# Mutating a minibinder against a DUF2493 domain-containing protein

The target is a DUF2493 domain-containing protein from Eubacteriales.

Target sequence: MKVAVIGSRHAGEETYNLILRQLPKGCSQIITGGACGVDALAKRAAAELGVKHTCIRPRYQRYGRSAPLVRNIDIVENADCVLAFWDGQSKGTRHALGCCIKLGKPFKIFLITRHPIRMPNFLQN

Starting binder sequence: QREAFRKLLDQLLDLLQQLRRSRSGIEQIEIDLVGFDDPGNVKLTIKALRPESDAENKKYIRQFKKLLKQLRSVRRERRQ

In silico complex, binder last:
């Protein structure tokens, strides 16, 4: 089963643990968009579980400003089901959920806590 | 039919945005709209730090349940 994981660019460790708990046992492949936040946590989850990770990045050369929207369609189309981890604000995640309806793909929505983008730890010291 | 479902999805997403902005007591909401685990059913799972009897939690839970009832109705009509 190919599972797309989509979500907000602001996500913390509690979301990582949620992703691990919510991935179906029959998951053979995790598909992401290669962004920070939820996408990065899902890539980490794929590595920890030994599951194939496929990244579908925006094709700006071909689609210009529409590239992220076209990429969302590609992600959803290539998946058997979609897990969305949404902070309640991400427009990209909201758009991807609309794609699930258009393409008839099963999906779940998890409302997560929004985390601000943090400075690297060496700057905190 | 698809447009009706899409409009209800948008209302649900708006409610989630309102919930996220207005309080911190609900930790997780899971919504299965197209039968991820059980095809043809819409599920709502709410995990909250405060009890369900909390007045503000009751208000949002009631609104979510109303929307889910509408979503289930639209899905049943589509299958016929």
């Amino acid at each position: 089963m190919k599972v797309a994981v989509i979500g907000s660019r602001h996500a913390g460790e509690e979301t990582y643990n949620l992703i691990l708990r919510q991935l179906p046992k029959g998951c053979s492949q995790i598909i992401t968009g290669g962004a920070c936040g939820v996408d990065a946590l899902a890539k980490r989850a794929a590595a920890e579980l030994g599951v194939k990770h496929t990244c579908i990045r925006p094709r700006y050369q071909r689609y210009g400003r529409s590239a992220p929207l076209v990429r969302n369609i590609d992600i959803v189309e290539n998946a058997d089901c979609v897990l969305a981890f949404w902070d309640g604000q991400s427009k990209g995640t909201r758009h991807a959920l609309g794609c699930c309806i258009k393409l008839g793909k099963p999906f779940k929505i998890f409302l997560i806590t929004r985390h601000p983008i943090r400075m690297p730890n060496f700057l905190q010291n | 039919q698809r447009e009706a479902f899409r409009k209800l999805l948008d209302q649900l997403l708006d409610l989630l945005q309102q919930l996220r902005r207005s309080r911190s007591g609900i930790e997780q909401i899971e919504i299965d709209l197209v039968g991820f685990d059980d095809p043809g059913n819409v599920k709502l799972t709410i995990k909250a730090l405060r009890p369900e009897s909390d007045a503000e939690n009751k208000k949002y839970i009631r609104q979510f349940k109303k929307l889910l009832k509408q979503l289930r109705s639209v899905r049943r009509e589509r299958r016929q």

Every structure described here, and every gain, loss or neutral effect, is computed rather than measured.

## 1. I29F+V34Y

In the binder's first strand, I29 pairs its backbone with target L111 and rests against that residue. Binder loop residue V34 touches target P106. Predicted binding, given I29F+V34Y, stays level.

F29 adds a backbone hydrogen bond to target F110, and Y34 extends to target I101 and F107, but binder L33 loses its backbone bond to F107. The gains and the loss may cancel. The starting sequence remains the working design.

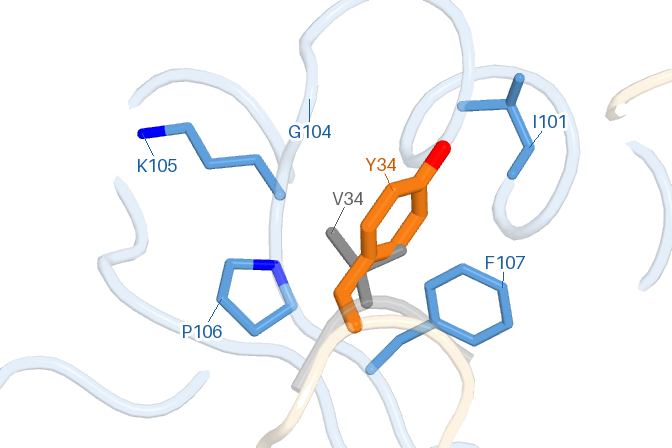
V34Y near target I101, P106 and F107, with the old side chain gray, the new one orange and target residues blue. These views use one predicted model apiece and draw its polar contacts as dashes; some don't hold up in repeat predictions, and the text doesn't count them.

## 2. V34S

Binder V34, which lies against target P106, now changes alone. Checked in silico, V34S looks like a wash.

Serine trades that contact for a backbone hydrogen bond with target F107, while binder R20 loses its bond to the backbone of target I112. Position 34 seems tolerant of different side chains. Valine stays.

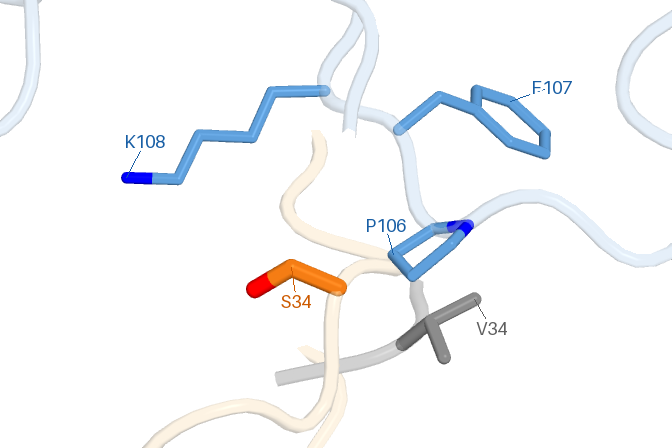
V34S beside target P106, F107 and K108, with the old binder laid onto the new pose.

## 3. E30Q+I31V+L33V

Along the binder's first strand, E30 touches target K108 and F110 and forms a salt bridge with the lysine. Binder I31 and L33 meet target I109 and F107, respectively, through packing and backbone hydrogen bonds. Introduced together, these mutations give an improved predicted affinity.

Q30 keeps only F110, and both valines preserve the earlier contacts. Elsewhere, binder R6 gains target I101 and binder F36 gains target G104 and K105, while binder R2, Q17 and L19 lose contacts. Valine favors strand geometry, which may help, but no single mutation can be credited. All three enter the working design.

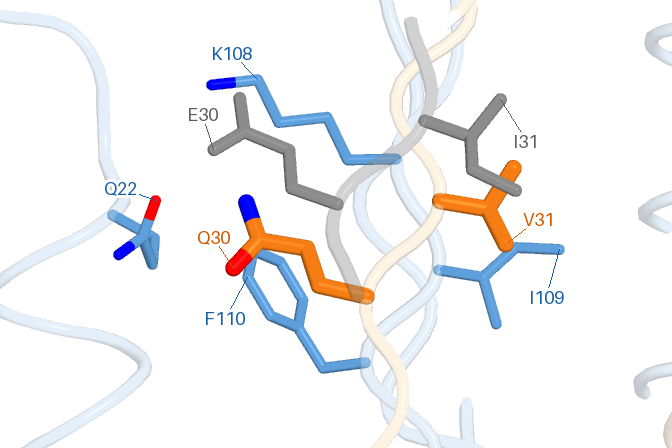
E30Q and I31V with target Q22, K108, I109 and F110.

## 4. L13S+I29W

L13, on the binder's first helix, nestles against target R94, L97 and I101, while binder I29 pairs with target L111. With L13S+I29W, predicted binding drops sharply.

The modelled complex is too uncertain to read new contacts from. A small polar serine probably leaves a hydrophobic patch poorly covered, though the bulky tryptophan may also interfere. Neither is kept.

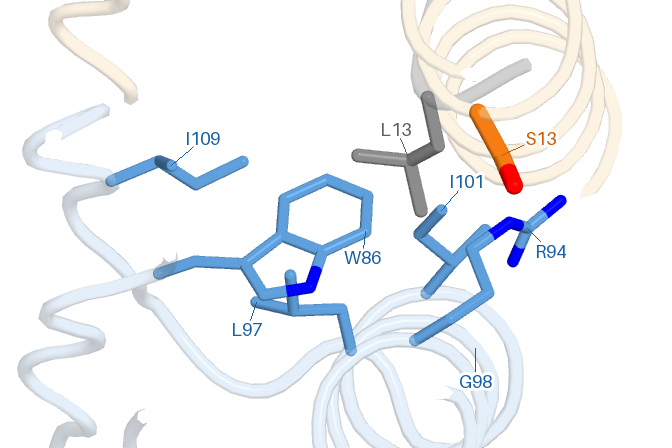
L13S near target W86, R94, L97 and I101, with the variant laid onto the earlier design's pose.

## 5. R23E+I29H

Binder loop residue R23 has no lasting contact with the target, whereas I29 lies against target L111. In silico, R23E+I29H looks like a downgrade.

H29 retains the packing and backbone bond, and E23 remains unengaged. Binder L9 gains target L97 and F107, but binder R6 loses target I101 and binder F36 loses target K105. Histidine may be too polar a neighbor for leucine, or the charge reversal may be costly. Both mutations are dropped.

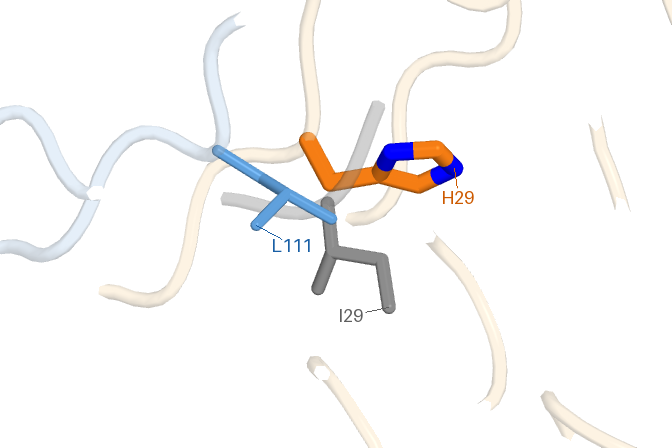
I29H beside target L111.

## 6. S24D

S24 sits in the same binder loop, also without a consistent target partner. Introduced into the binder, S24D compromises the computed affinity.

Aspartate finds no partner either, so the contacts do not explain the loss. Both this variant and the previous one make the loop more negative, a possible common cause. Serine stays.

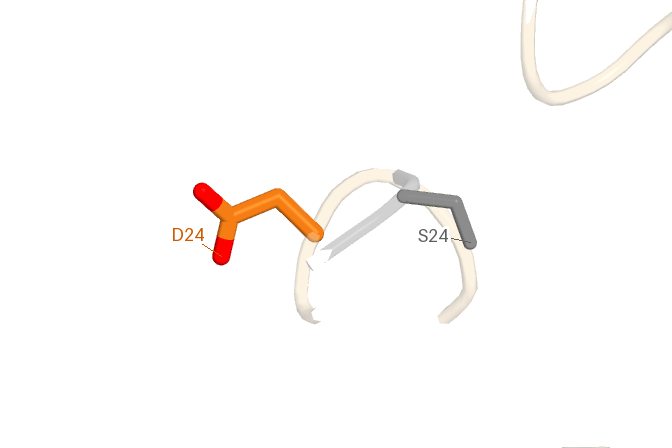
S24D, with the old binder laid onto the new pose and no target residue close enough to draw.

## 7. Q17R

Q17, on the binder's first helix, leans on target W86 and R94. Given Q17R, modelled binding falls.

Arginine touches target G88 instead and brings its positive charge close to R94, so repulsion may contribute, along with the altered fit. Binder L9 gains target L97, while binder R6 loses target I101. The working design keeps glutamine.

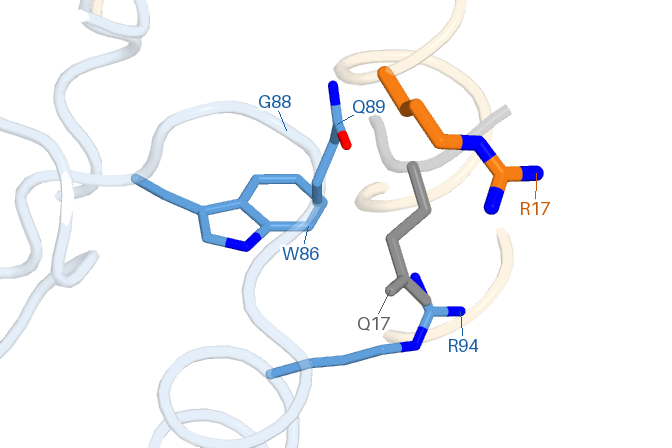
Q17R among target W86, G88, Q89 and R94.

## 8. R6V+I29V

Binder R6 reaches from the first helix to target I101, and binder I29 pairs with target L111. Checked computationally, R6V+I29V looks like an upgrade.

The valines keep the same partners, so the contacts offer no clear explanation. A compact hydrophobic group may suit I101 better than a flexible, charged arginine, and valine is at home in a strand. The contributions cannot be separated, and both mutations are carried forward.

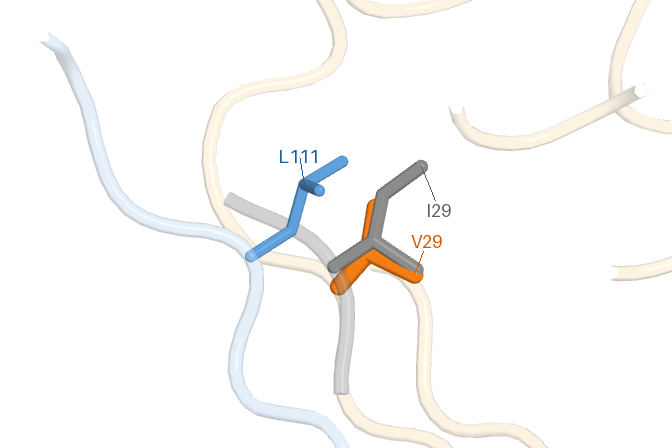
I29V beside target L111.

## 9. V29P

Binder V29 meets target L111 through both packing and backbone pairing. Placed in this strand, V29P gives a weaker predicted affinity.

Proline still touches L111 and retains a backbone bond to it. However, proline has no amide hydrogen to donate and its ring restricts the backbone, so it probably makes a poorer strand. V29 stays.

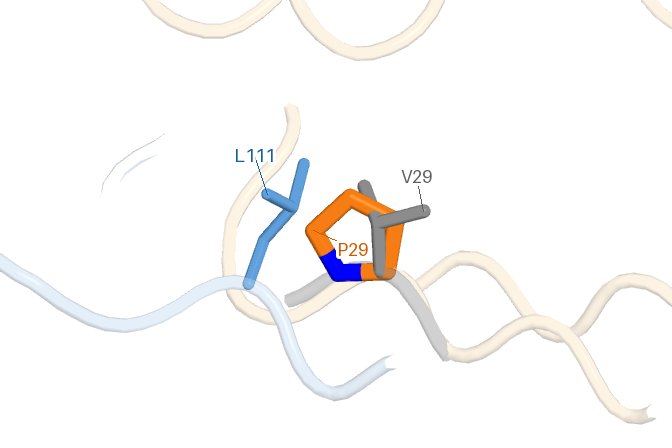
V29P beside target L111.

## 10. R20K

R20, late in the binder's first helix, lies across target G88 and L111. With R20K, predicted binding holds about steady.

Lysine keeps those contacts, touches target D87 and hydrogen-bonds to the backbone of target I112. One long, positive side chain apparently substitutes for another. The working design retains arginine.

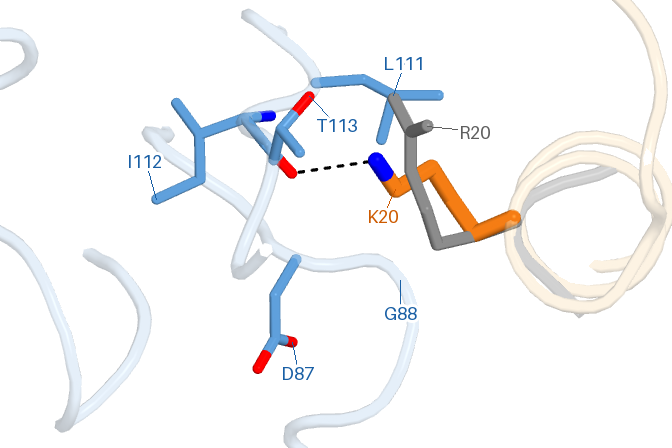
R20K with target D87, G88, L111 and I112.

## 11. Q17N

Binder Q17 rests on target W86, and Q17N shortens it by a methylene while keeping the amide. In silico, this looks like a major downgrade.

N17 still touches W86 and adds packing and a hydrogen bond to the backbone of target G88. Its neighbors rearrange: binder L13 trades target I101 for W86, binder L16 loses W86, and binder R20 loses G88. The shorter amide may draw the helix into a less favorable fit. It is not kept.

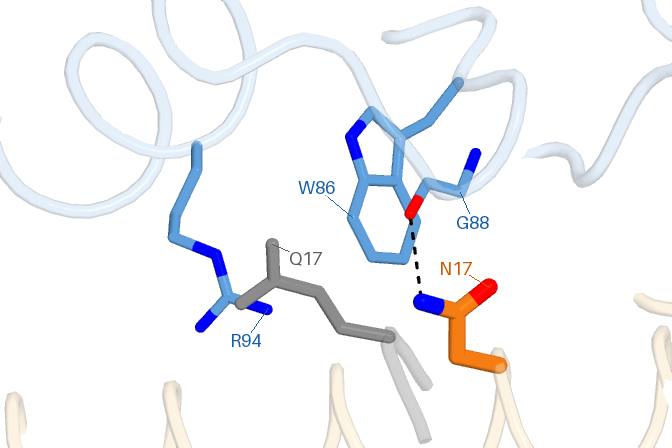
Q17N with target W86, G88 and R94.

## 12. F36K

From a binder loop, F36 spreads over target I101, G104, K105 and F107. Introduced into the binder, F36K improves the predicted affinity.

Lysine touches only G104, so added contact cannot explain the gain. The site may be exposed enough to prefer a well-solvated side chain to an aromatic ring. F36K joins the working design.

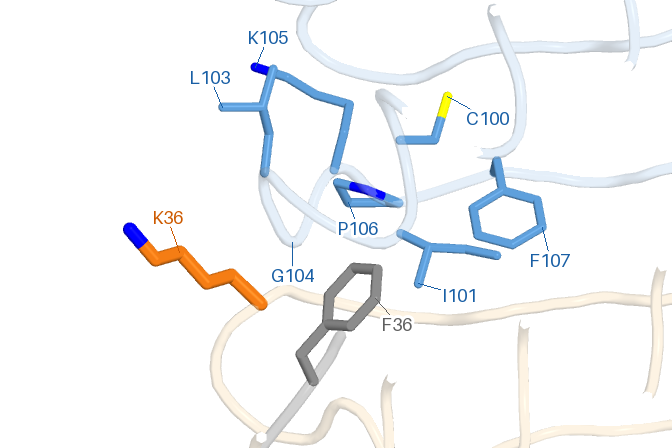
F36K near target I101, G104, K105 and F107.

## 13. L9D+D32Q

Binder L9, in the first helix, touches target I101, and binder D32, in the first strand, touches target K108. Given L9D+D32Q, computed binding falls steeply.

No reliable arrangement of the complex emerges. Pressing a charged aspartate against a hydrophobic surface is a likely cause, although removing the negative charge beside K108 could also matter. Both mutations are discarded.

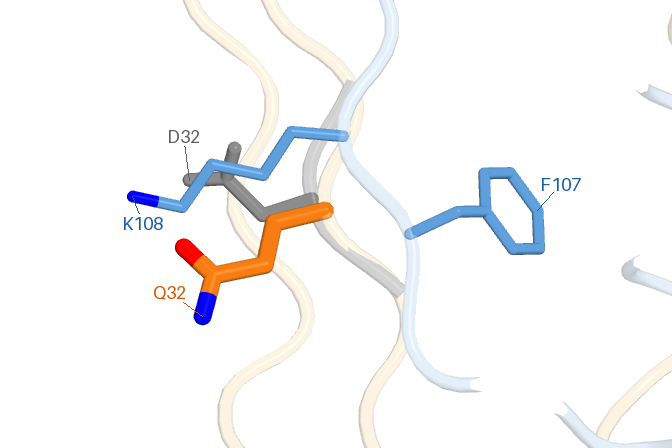
D32Q beside target F107 and K108.

## 14. R2L

At the start of the binder's first helix, R2 hydrogen-bonds to the backbone of target K102. Checked in silico, R2L looks like a severe downgrade.

The binder can no longer be placed with confidence. Leucine's side chain cannot make that bond, but variant 3 improves while losing it, so the bond alone is an insufficient explanation. R2 stays.

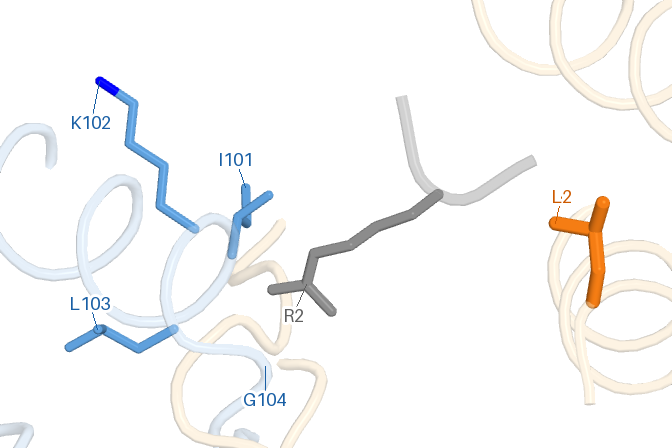
R2L near target I101, K102, L103 and G104, with the variant laid onto the earlier design's pose.

## 15. L13S+E27M

Binder L13 covers target R94, L97 and I101, while E27, in the binder's first strand, only grazes target L111 and T113. Together, L13S+E27M give a greatly reduced predicted affinity.

The binder shifts, bringing S13 to target W86 and M27 to target R114. Binder F5 and L9 gain contacts, but V6 and Q17 lose theirs to target I101 and W86, and binder D14 loses its salt bridge to R94. Both variants containing L13S fare very poorly, suggesting that leucine anchors the helix, though neither isolates it. The working design is unchanged.

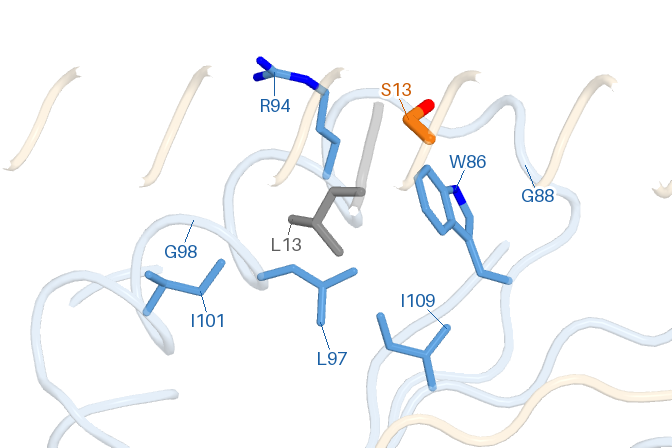
L13S among target W86, R94, L97 and I101.

## 16. A4E+Q17R+K43R

Binder Q17 touches target W86 and R94, here also hydrogen-bonding to the latter. A4, in the binder's first helix, and K43, in its second strand, have no regular target partners. With all three mutations, predicted binding drops markedly.

R17 keeps W86 but leaves R94 and bonds to the backbone of target G88, while E4 and R43 stay unengaged. Among other changes, binder L13 again trades target I101 for W86, and binder V31 loses its packing against target I109. Q17R is unfavorable alone and probably explains part of the loss. None is kept.

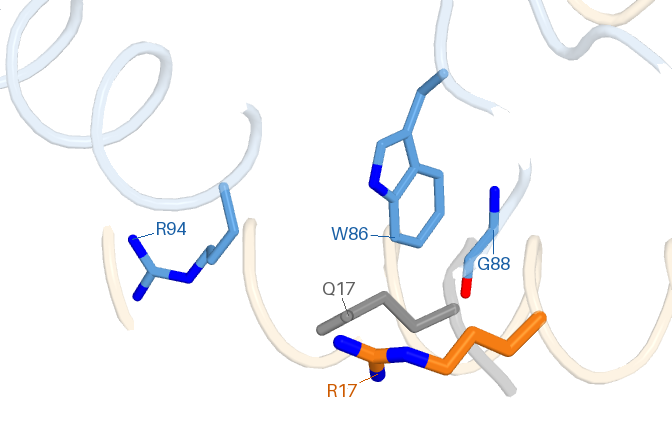
Q17R with target W86, G88 and R94.

## 17. V6L

Binder V6 sits against target I101, and V6L enlarges it. Evaluated computationally, the change looks like a downgrade.

Leucine still meets I101, and binder L49 gains a contact with target P120. Neither observation explains the loss, though valine's compact shape may simply fit better. V6 stays.

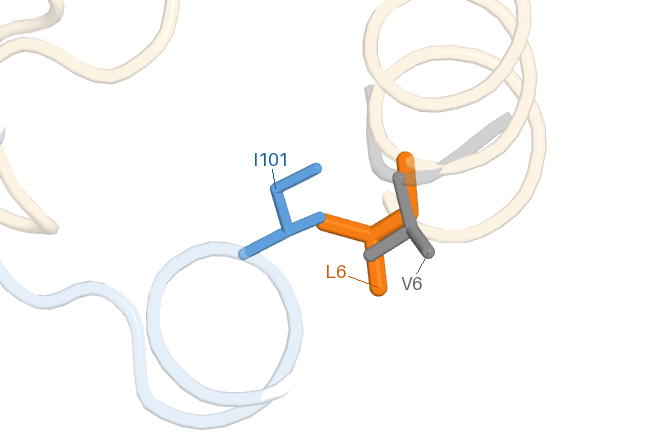
V6L beside target I101.

## 18. G40P

G40 lies in a binder loop and makes no sustained contact with the target. Introduced there, G40P gives a greatly improved predicted affinity.

Proline also stays off the interface. Binder R20 gains target D87, binder V34 gains target F107 and K108, and binder R2 loses its bond to target K102. Replacing flexible glycine with rigid proline may hold the binder in a shape suited to the target. G40P enters the working design.

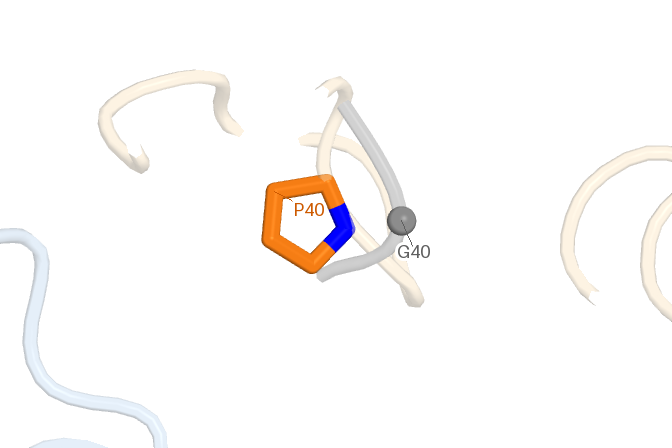
G40P, with no target residue close enough to draw.

## 19. R20A

Binder R20 now touches target D87, G88 and L111 and hydrogen-bonds to the backbone of target I112. Given R20A, modelled binding drops.

Alanine reaches only G88. Binder Q17 gains a bond to the G88 backbone, and binder V34 loses target F107. Since lysine is tolerated here, the position probably needs length and a positive, hydrogen-bonding tip. R20 is retained.

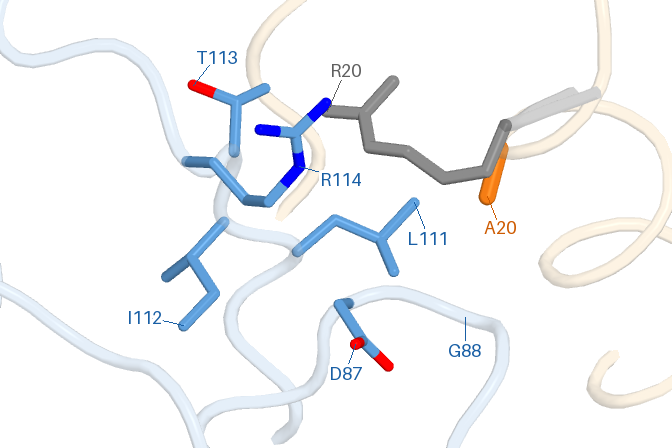
R20A with target D87, G88, L111 and I112.

## The final design and what the target wants

The best design carries R6V+I29V+E30Q+I31V+L33V+F36K+G40P. It is predicted to bind far better than the starting binder, with a confidently modelled interface.

Final binder sequence: QREAFVKLLDQLLDLLQQLRRSRSGIEQVQVDVVGKDDPPNVKLTIKALRPESDAENKKYIRQFKKLLKQLRSVRRERRQ

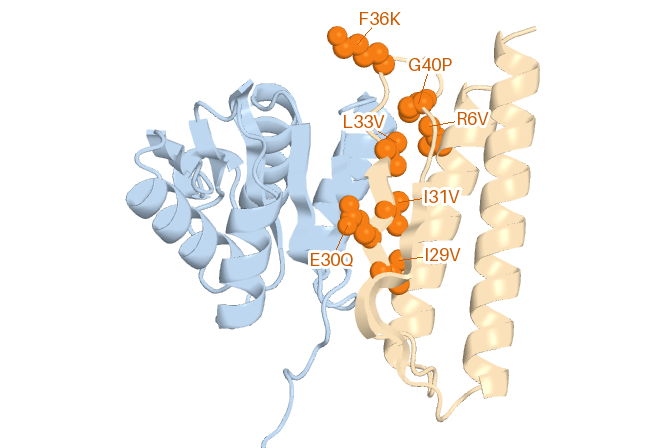
The whole final complex, with the target pale blue, the binder pale orange and side chains that differ from the start as orange spheres.

The predictions favor a binder that presents a strand and a helix together. In the strand, binder positions 29, 31 and 33 pair with target L111, I109 and F107. Valine serves well at each, though every one arrives alongside other mutations. Between them, binder Q30 and D32 lie against target F110 and K108.

On the helix, the favored side chains are hydrophobic at binder V6, L9, L13 and L16, covering a surface that includes target W86, L97, I101 and L111. Acidic binder D10 and D14 form salt bridges with target R94. Binder position 17 prefers glutamine beside target W86 and R94, and position 20 prefers a long, positive residue reaching target D87 and I112. Outside this core, the predictions favor binder K36, P40 and R2, for reasons the contacts leave open.

In the binder, they argue against proline at 29, arginine or asparagine at 17, leucine at 2 or 6, alanine at 20 and aspartate at 24. On the less direct evidence of combined mutations, they also disfavor small polar or charged replacements for L9 and L13.